The site on the protein YciN poses a problem of mixed chemistry. Aromatic and aliphatic side chains lie among charged ones across helix, strand and loop, so a binder has to cover nonpolar surface without stranding the polar groups beside it. The binder here is a nanobody. All structures and outcomes are computed predictions, and none has been measured.

The target sequence is: MQERNSMSGLTHINEEKTPIGREALLLEANALIKNHEDYLHGMVANAVDQKNGVLVFRGEYFLDDDGLPTHKTTAVFNMFKHLAHVLSEKYQLID

The starting nanobody is: QVQLVESGGGMVQPGGSLRLSCAASGFTFEYSFMAWVRRAPGKGPEWVSTIVSYDGTTYYADSVKGRFTISRDNAKNTLYLQMNSLKPEDTALYYCARYDLIVGPSGSRIFAYWGQGTQVTVSS

This is the structural model for those sequences.
Amino acid sequence: MQERNSMSGLTHINEEKTPIGREALLLEANALIKNHEDYLHGMVANAVDQKNGVLVFRGEYFLDDDGLPTHKTTAVFNMFKHLAHVLSEKYQLID
Amino acid sequence: QVQLVESGGGMVQPGGSLRLSCAASGFTFEYSFMAWVRRAPGKGPEWVSTIVSYDGTTYYADSVKGRFTISRDNAKNTLYLQMNSLKPEDTALYYCARYDLIVGPSGSRIFAYWGQGTQVTVSS
Repeated sequence: MQERNSMSGLTHINEEKTPIGREALLLEANALIKNHEDYLHGMVANAVDQKNGVLVFRGEYFLDDDGLPTHKTTAVFNMFKHLAHVLSEKYQLID
Repeated sequence: QVQLVESGGGMVQPGGSLRLSCAASGFTFEYSFMAWVRRAPGKGPEWVSTIVSYDGTTYYADSVKGRFTISRDNAKNTLYLQMNSLKPEDTALYYCARYDLIVGPSGSRIFAYWGQGTQVTVSS
């Protein structure tokens, strides 16, 4: 049924993504976080899902005791957007 | 223009449950931090719960932990608050809030948009 013949349509610019497991993806994501110039102590991605080809990372956002965002919250938000942008082009999350 | 419209409030007996909804429009809902804040008669605003972007991390005030659950449906631009084991002290006007983080030269500032609220009354 579906198989190698289904890949004959390379006319659209569609690159196959590398399969990756959840643990390996989080390990690579956290390496990117720690090496990023905007890293702040304690930033970590501890979960990931994929929706429509886009990776969605989760972790602690460091809200204060009144539930309000802090400077670290903004940094985590921007970092997780960066991870999604960079890693969604490379990877297909597998079971 | 940002709009937040709360619904689902009502009268309920102690121990009962309600589910509040907040319909949002005028901004990119999926990337926004959303919160529930309540105001009891004669009191100032009290933070209840926050959910970060996507289906992300949730946070709760100590007074509601274990009883309330915040959630969001990004496809419907809707925020929810499931309220179980309701107590008379939960009686309040409940507001849906969106947080804006504005980074300026002096640091970050928070600017919140609020709806008009939905009344929850817990009494016998």

Numbering is sequential along each chain and follows no antibody scheme. All edits are in the binder, and each variant is built on and compared with the running best. Initially this is the starting design, which the model cannot place reliably on the target.

Y99->L + S108->P weakens predicted affinity. The edits remove an aromatic ring from CDR3 and restrict its backbone, but with neither design reliably placed, contacts cannot explain the loss.

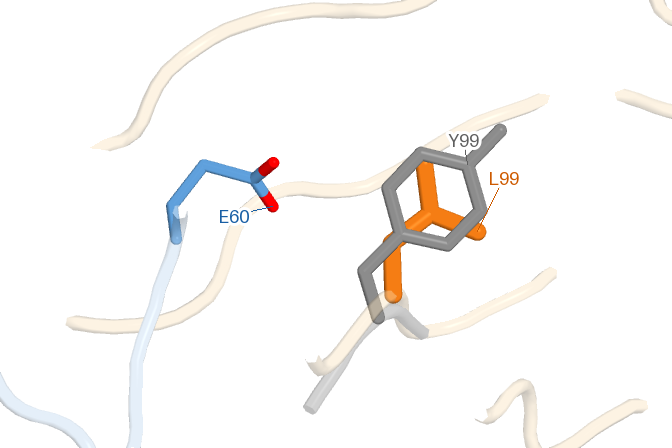
Y99->L near target E60, with the old binder laid onto the new pose; the old side chain is gray, the new one orange and the target blue. The close-ups each come from a single predicted structure, whose polar contacts are dashed; some don't hold up in repeat predictions, and the text doesn't count them.

D55->Q + Y59->F + S108->N is expected to disfavor complex formation. CDR2 loses a charge and a hydroxyl while CDR3 gains an amide, and the pose remains uncertain.

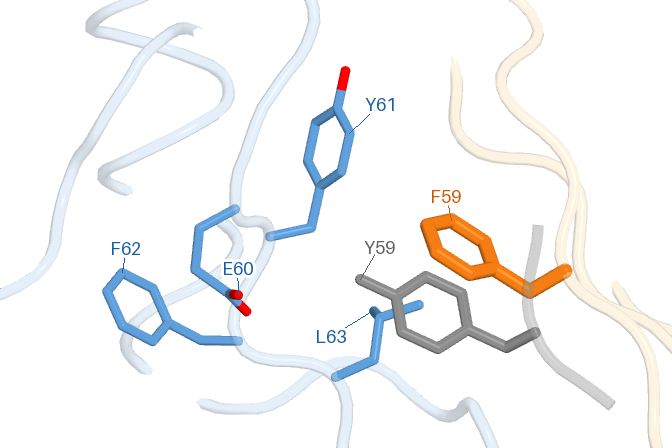
Y59->F beside target E60, Y61, F62 and L63.

Y31->R + V52->N + S53->T gives a predicted affinity loss. A positive charge in CDR1 and a more polar CDR2 still yield no dependable interface, so the starting design stands.

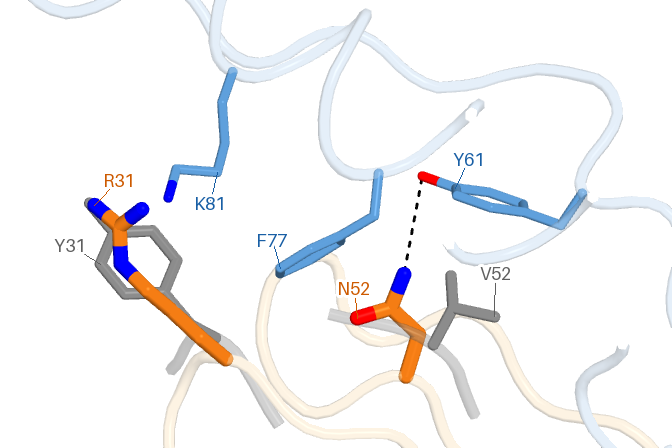
Y31->R + V52->N with target Y61, F77 and K81.

F29->S + E30->D + S106->G improves predicted affinity and becomes the running best. A credible pose now emerges, although none of the three new residues steadily touches the target. The benefit may be indirect, through the shapes available to CDR1 and CDR3.

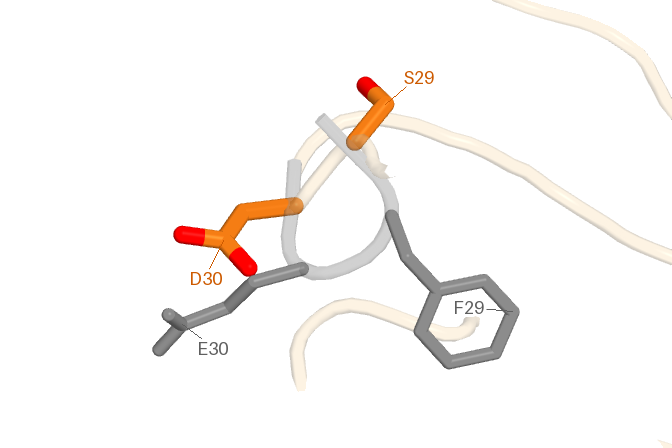
F29->S + E30->D, with no target residue close enough to draw.

G56->S + L101->I is predicted to disfavor the complex. Binder G56 has no steady contact, whereas L101 in CDR3 rests against target P69, T73, T74 and F77. The variant's placement is uncertain. Isoleucine's earlier branching may fit this patch poorly, or CDR2 may need glycine's flexibility.

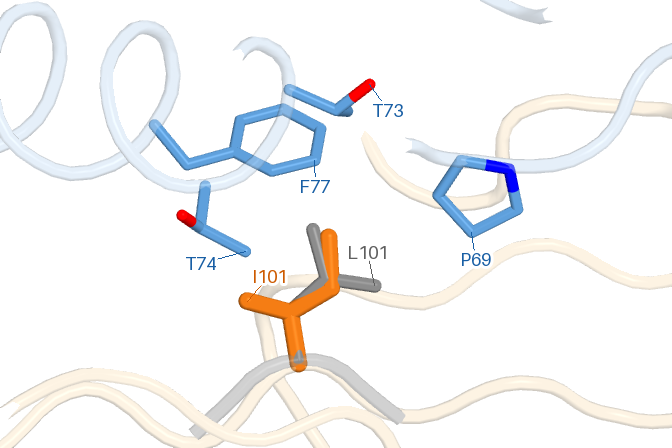
L101->I among target P69, T73, T74 and F77.

Y54->W + D55->Y + L101->Y brings a loss in computed affinity. In the running best, CDR2's Y54 lies against target V56 and F77 and hydrogen-bonds to the F57 backbone, while its neighbor D55 meets target R58 and hydrogen-bonds to Y61. All three replacements are larger, and crowding may be why the pose becomes unreliable.

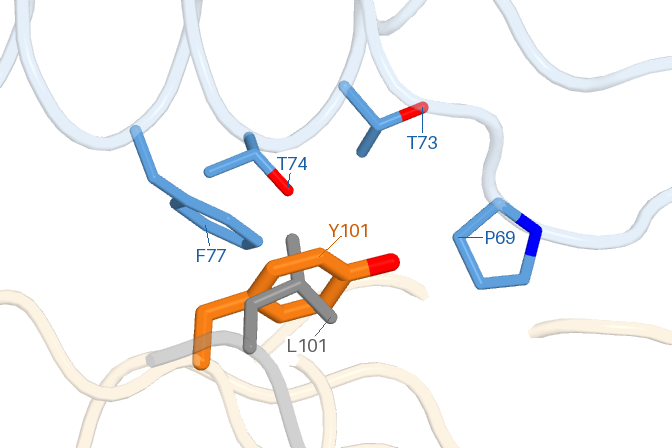
L101->Y among target P69, T73, T74 and F77.

Y31->N + Y99->V lowers modelled affinity. Binder Y31 covers target F77, and binder Y99 covers target L68 and P69. Removing both rings plausibly sacrifices nonpolar contact, and no clear pose remains.

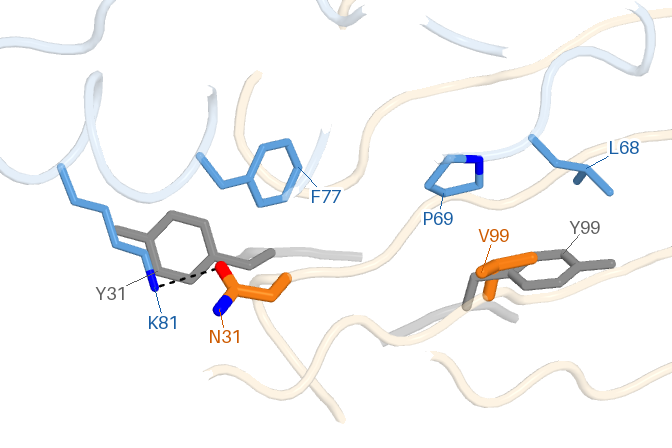
Y31->N + Y99->V with target L68, P69, F77 and K81.

S53->I + D55->N + Y99->T is expected to disfavor complex formation strongly. Binder S53 has no steady partner, but the other edits remove a negative charge beside target R58 and a ring over target L68 and P69. Either could contribute to the loss of a defined pose.

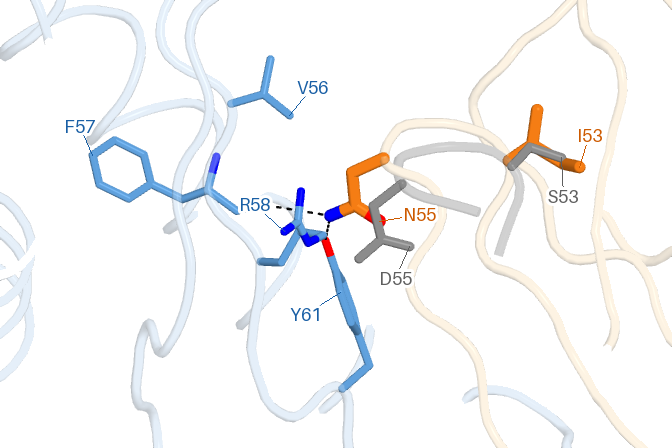
D55->N + S53->I near target V56, F57, R58 and Y61.

Y31->D + P105->G gives a large predicted affinity gain, and both edits are carried forward. Binder D31 keeps the contact with target F77 and adds a salt bridge to K81, a sensible pairing where an aromatic patch meets a positive charge. Position 105 has no steady contact before or after, though glycine may relax CDR3, so the credit cannot be divided.

The interface also shifts. Binder F33 trades target P69 for Y61, binder T50 reaches target L63, and binder Y59 hydrogen-bonds to target E60. Binder W47 and Y54 lose their hydrogen bonds to the target backbone.

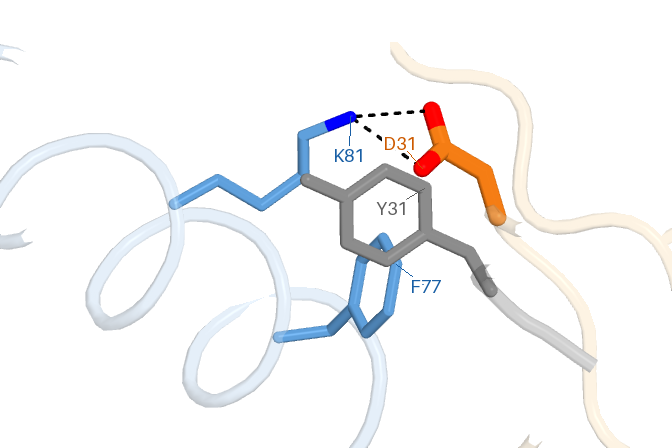
Y31->D beside target F77 and K81.

F33->M + T57->W + V103->T sharply weakens predicted affinity. Beforehand, binder F33 sits against target Y61, L63 and T73, binder T57 grazes target R58 and Y61, and binder V103 meets target N78. The variant cannot be placed reliably, perhaps because it loses a well-surrounded ring or adds a bulky one.

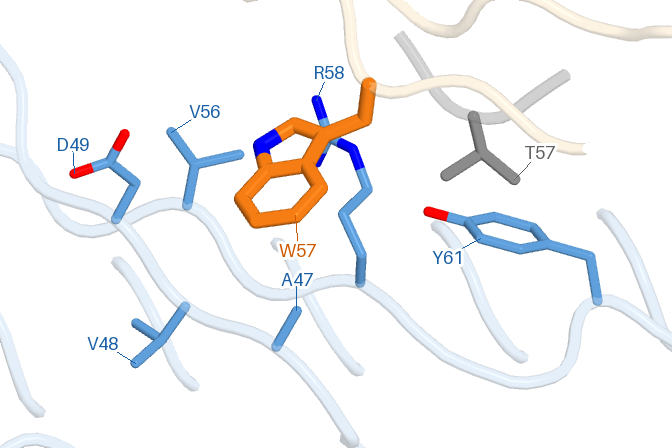
T57->W near target residues including V56, R58 and Y61.

D31->Y + T57->V + I110->G is modelled as much less favorable to the complex. Binder Y31 only brushes target F77 and K81, without the salt bridge. Binder V57 settles against target R58, while G110 gives up target P69 and T70. Binder Y59 also loses its hydrogen bonds to target E60 and the Y61 backbone, so several losses may add up.

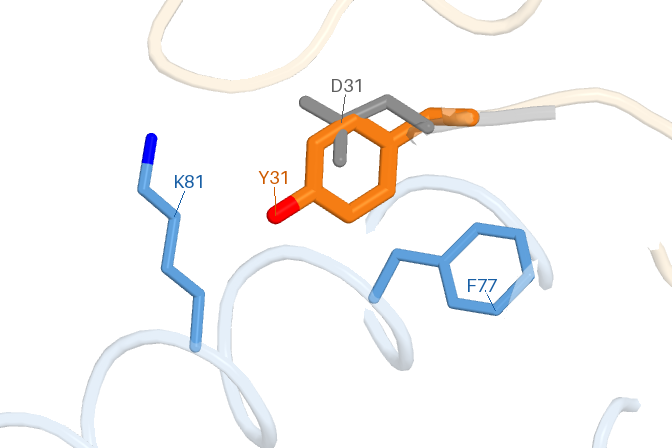
D31->Y beside target F77 and K81.

S53->I + F111->R produces a large loss in computed affinity. Neither position steadily contacts the target in either design, yet binder Y59 again loses both hydrogen bonds. Replacing a nonpolar ring with a charge may disturb the support for CDR3, though the contacts do not establish this.

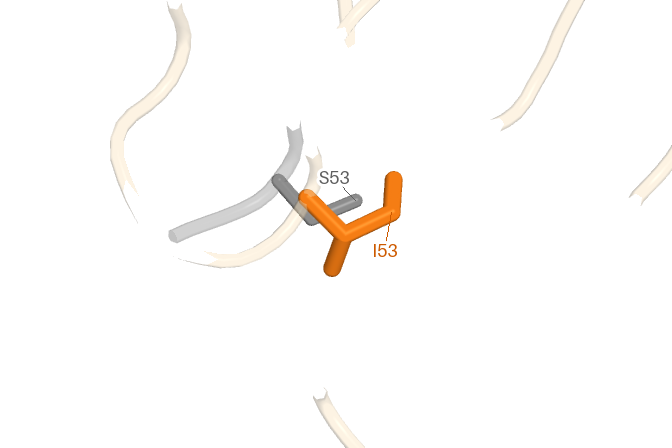
S53->I, with no target residue near enough to draw.

D55->W + Y59->I + S108->H greatly reduces predicted affinity. The edits replace two CDR2 residues that hydrogen-bond to the target's E60–Y61 segment and enlarge a serine lying against target T74. The pose becomes uncertain, consistent with this loop needing its polar partners.

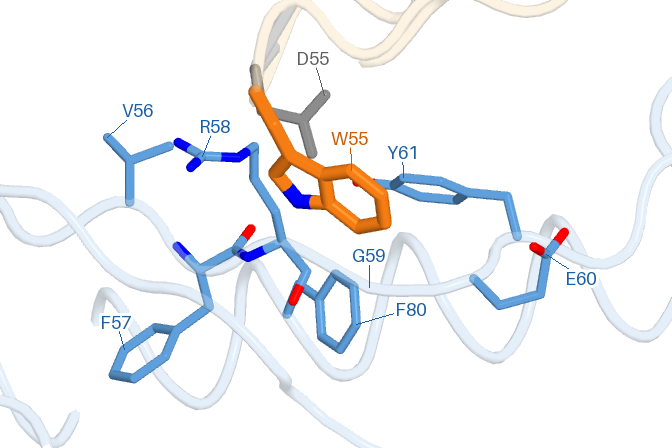
D55->W laid onto the earlier pose, near target residues including R58, E60 and Y61.

Y54->D + D55->Q + I110->Y is expected to disfavor binding strongly. Binder Q55 retains the R58 contact and Y61 hydrogen bond on the target, and binder Y110 still reaches target P69. Binder D54, however, loses all of tyrosine's contacts with target V56, F77 and K81. The missing ring is a plausible cause, although the charge lost at 55 may also matter.

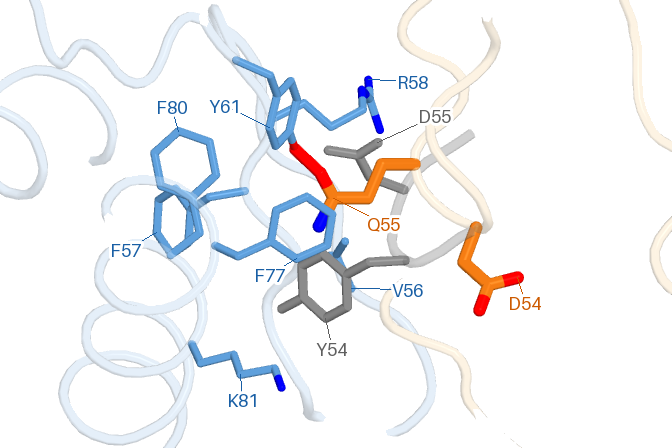
D55->Q + Y54->D with target residues including V56, R58, Y61, F77 and K81.

F33->M + Y54->A + Y99->N gives a steep predicted affinity loss. The three rings cover target surface around Y61, F77 and L68, respectively. Without them no dependable pose is found, presumably because too little nonpolar surface is buried.

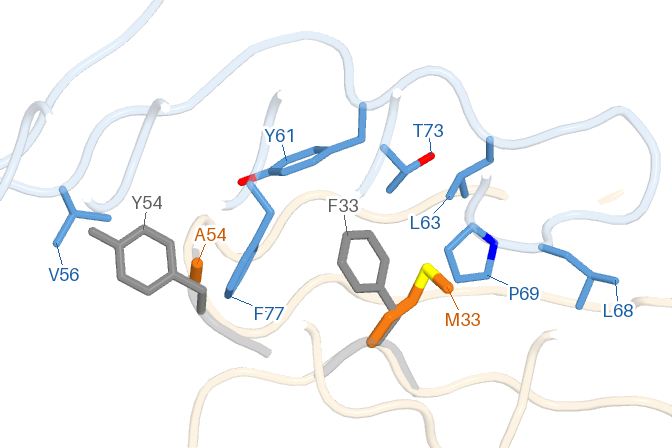
F33->M + Y54->A laid onto the earlier pose, near target residues including V56, Y61, L63 and F77.

D31->F + I102->V weakens modelled affinity by a wide margin. Binder F31 touches target F77 and K81 but cannot form a salt bridge, and position 102 has no steady contact either way. Binder Y59 loses both hydrogen bonds once more. As with tyrosine, the result suggests that a ring suits position 31 less well than aspartate.

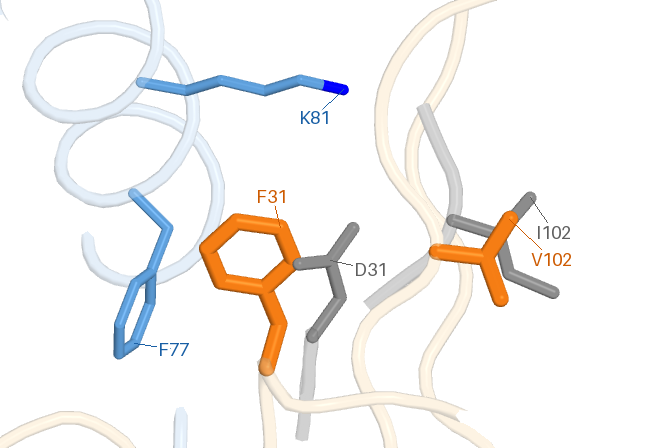
D31->F + I102->V with target F77 and K81.

T28->I + S53->I + I110->G is predicted to favor complex formation and becomes the running best. None of the new residues steadily touches the target. Binder F33 regains target P69, but position 110 releases target P69 and T70, binder V103 leaves target N78, and binder D31 loses its salt bridge. These contacts do not explain the gain. S53->I and I110->G both appeared in losing variants, which shows why an edit cannot be judged from one combination.

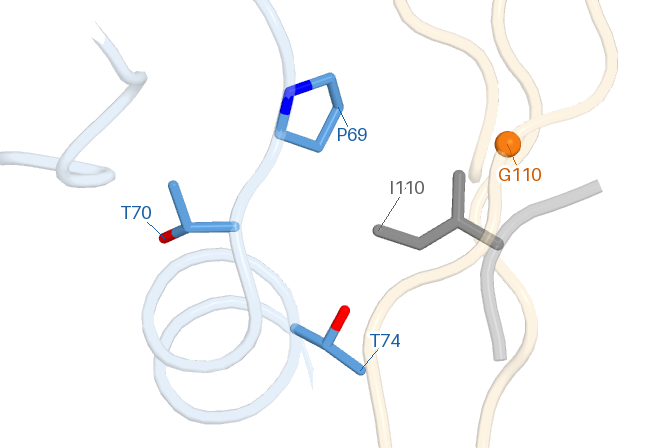
I110->G near target P69, T70 and T74.

T50->A + Y54->A + Y99->L gives a large predicted affinity loss. In the running best, binder T50 rests on target L63 and hydrogen-bonds to the target G67 backbone, binder Y54 covers target V56, F77 and K81, and binder Y99 meets target L68. The two alanines leave CDR2 with much less to offer these residues, and leucine replaces a flat ring in CDR3 with a branched chain. Any of these changes could be why the variant has no reliable pose.

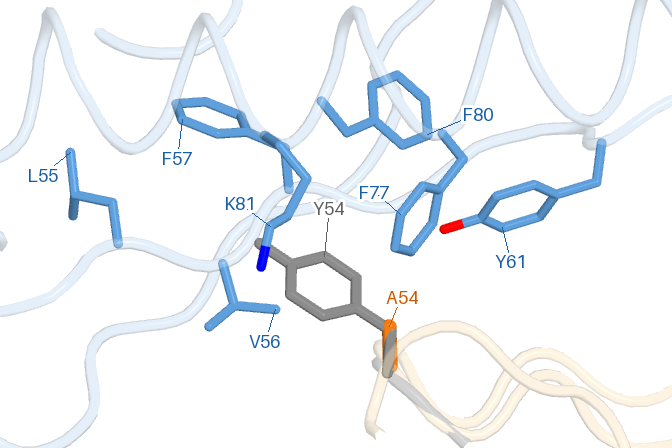
Y54->A laid onto the earlier pose, near target residues including V56, F57, F77 and K81.

The best design overall is therefore the T28->I + S53->I + I110->G variant, with far better predicted binding than the start. In all, it carries T28->I + F29->S + E30->D + Y31->D + S53->I + P105->G + S106->G + I110->G.

Its sequence is: QVQLVESGGGMVQPGGSLRLSCAASGFISDDSFMAWVRRAPGKGPEWVSTIVIYDGTTYYADSVKGRFTISRDNAKNTLYLQMNSLKPEDTALYYCARYDLIVGGGGSRGFAYWGQGTQVTVSS

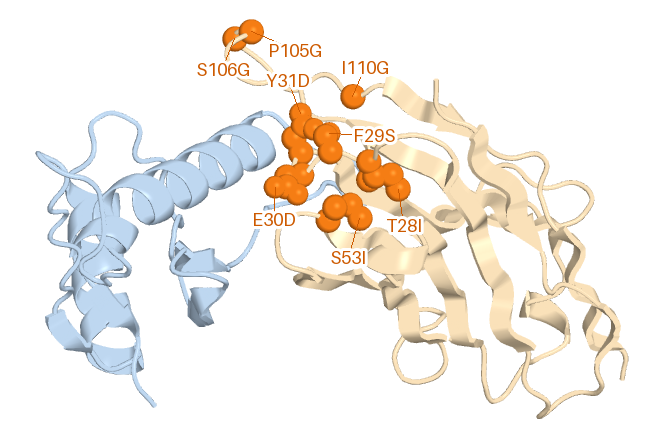
The final complex, with the target pale blue, the binder pale orange and side chains that differ from the start as orange spheres.

The predictions favor a binder that covers the site with aromatic and aliphatic side chains. Binder F33 lies on target Y61, L63, P69 and T73, binder Y54 on target V56, F77 and K81, and binder Y99 on target L68. Binder L101 and V103 add cover over target F77, while framework W47 meets target D66 and G67. CDR2 supplies the hydrogen bonds, from T50 to the target G67 backbone, from D55 to target Y61, and from Y59 to target E60 and the Y61 backbone.

At binder position 31, the predictions favor aspartate over a ring, although its salt bridge is not indispensable. They also accommodate glycines in CDR3 at 105, 106 and 110. They disfavor variants that strip the interface rings at 33, 54 or 99, reshape L101, replace D55 or disrupt the hydrogen bonds of Y59. Because every variant combines edits, each of these preferences remains an inference.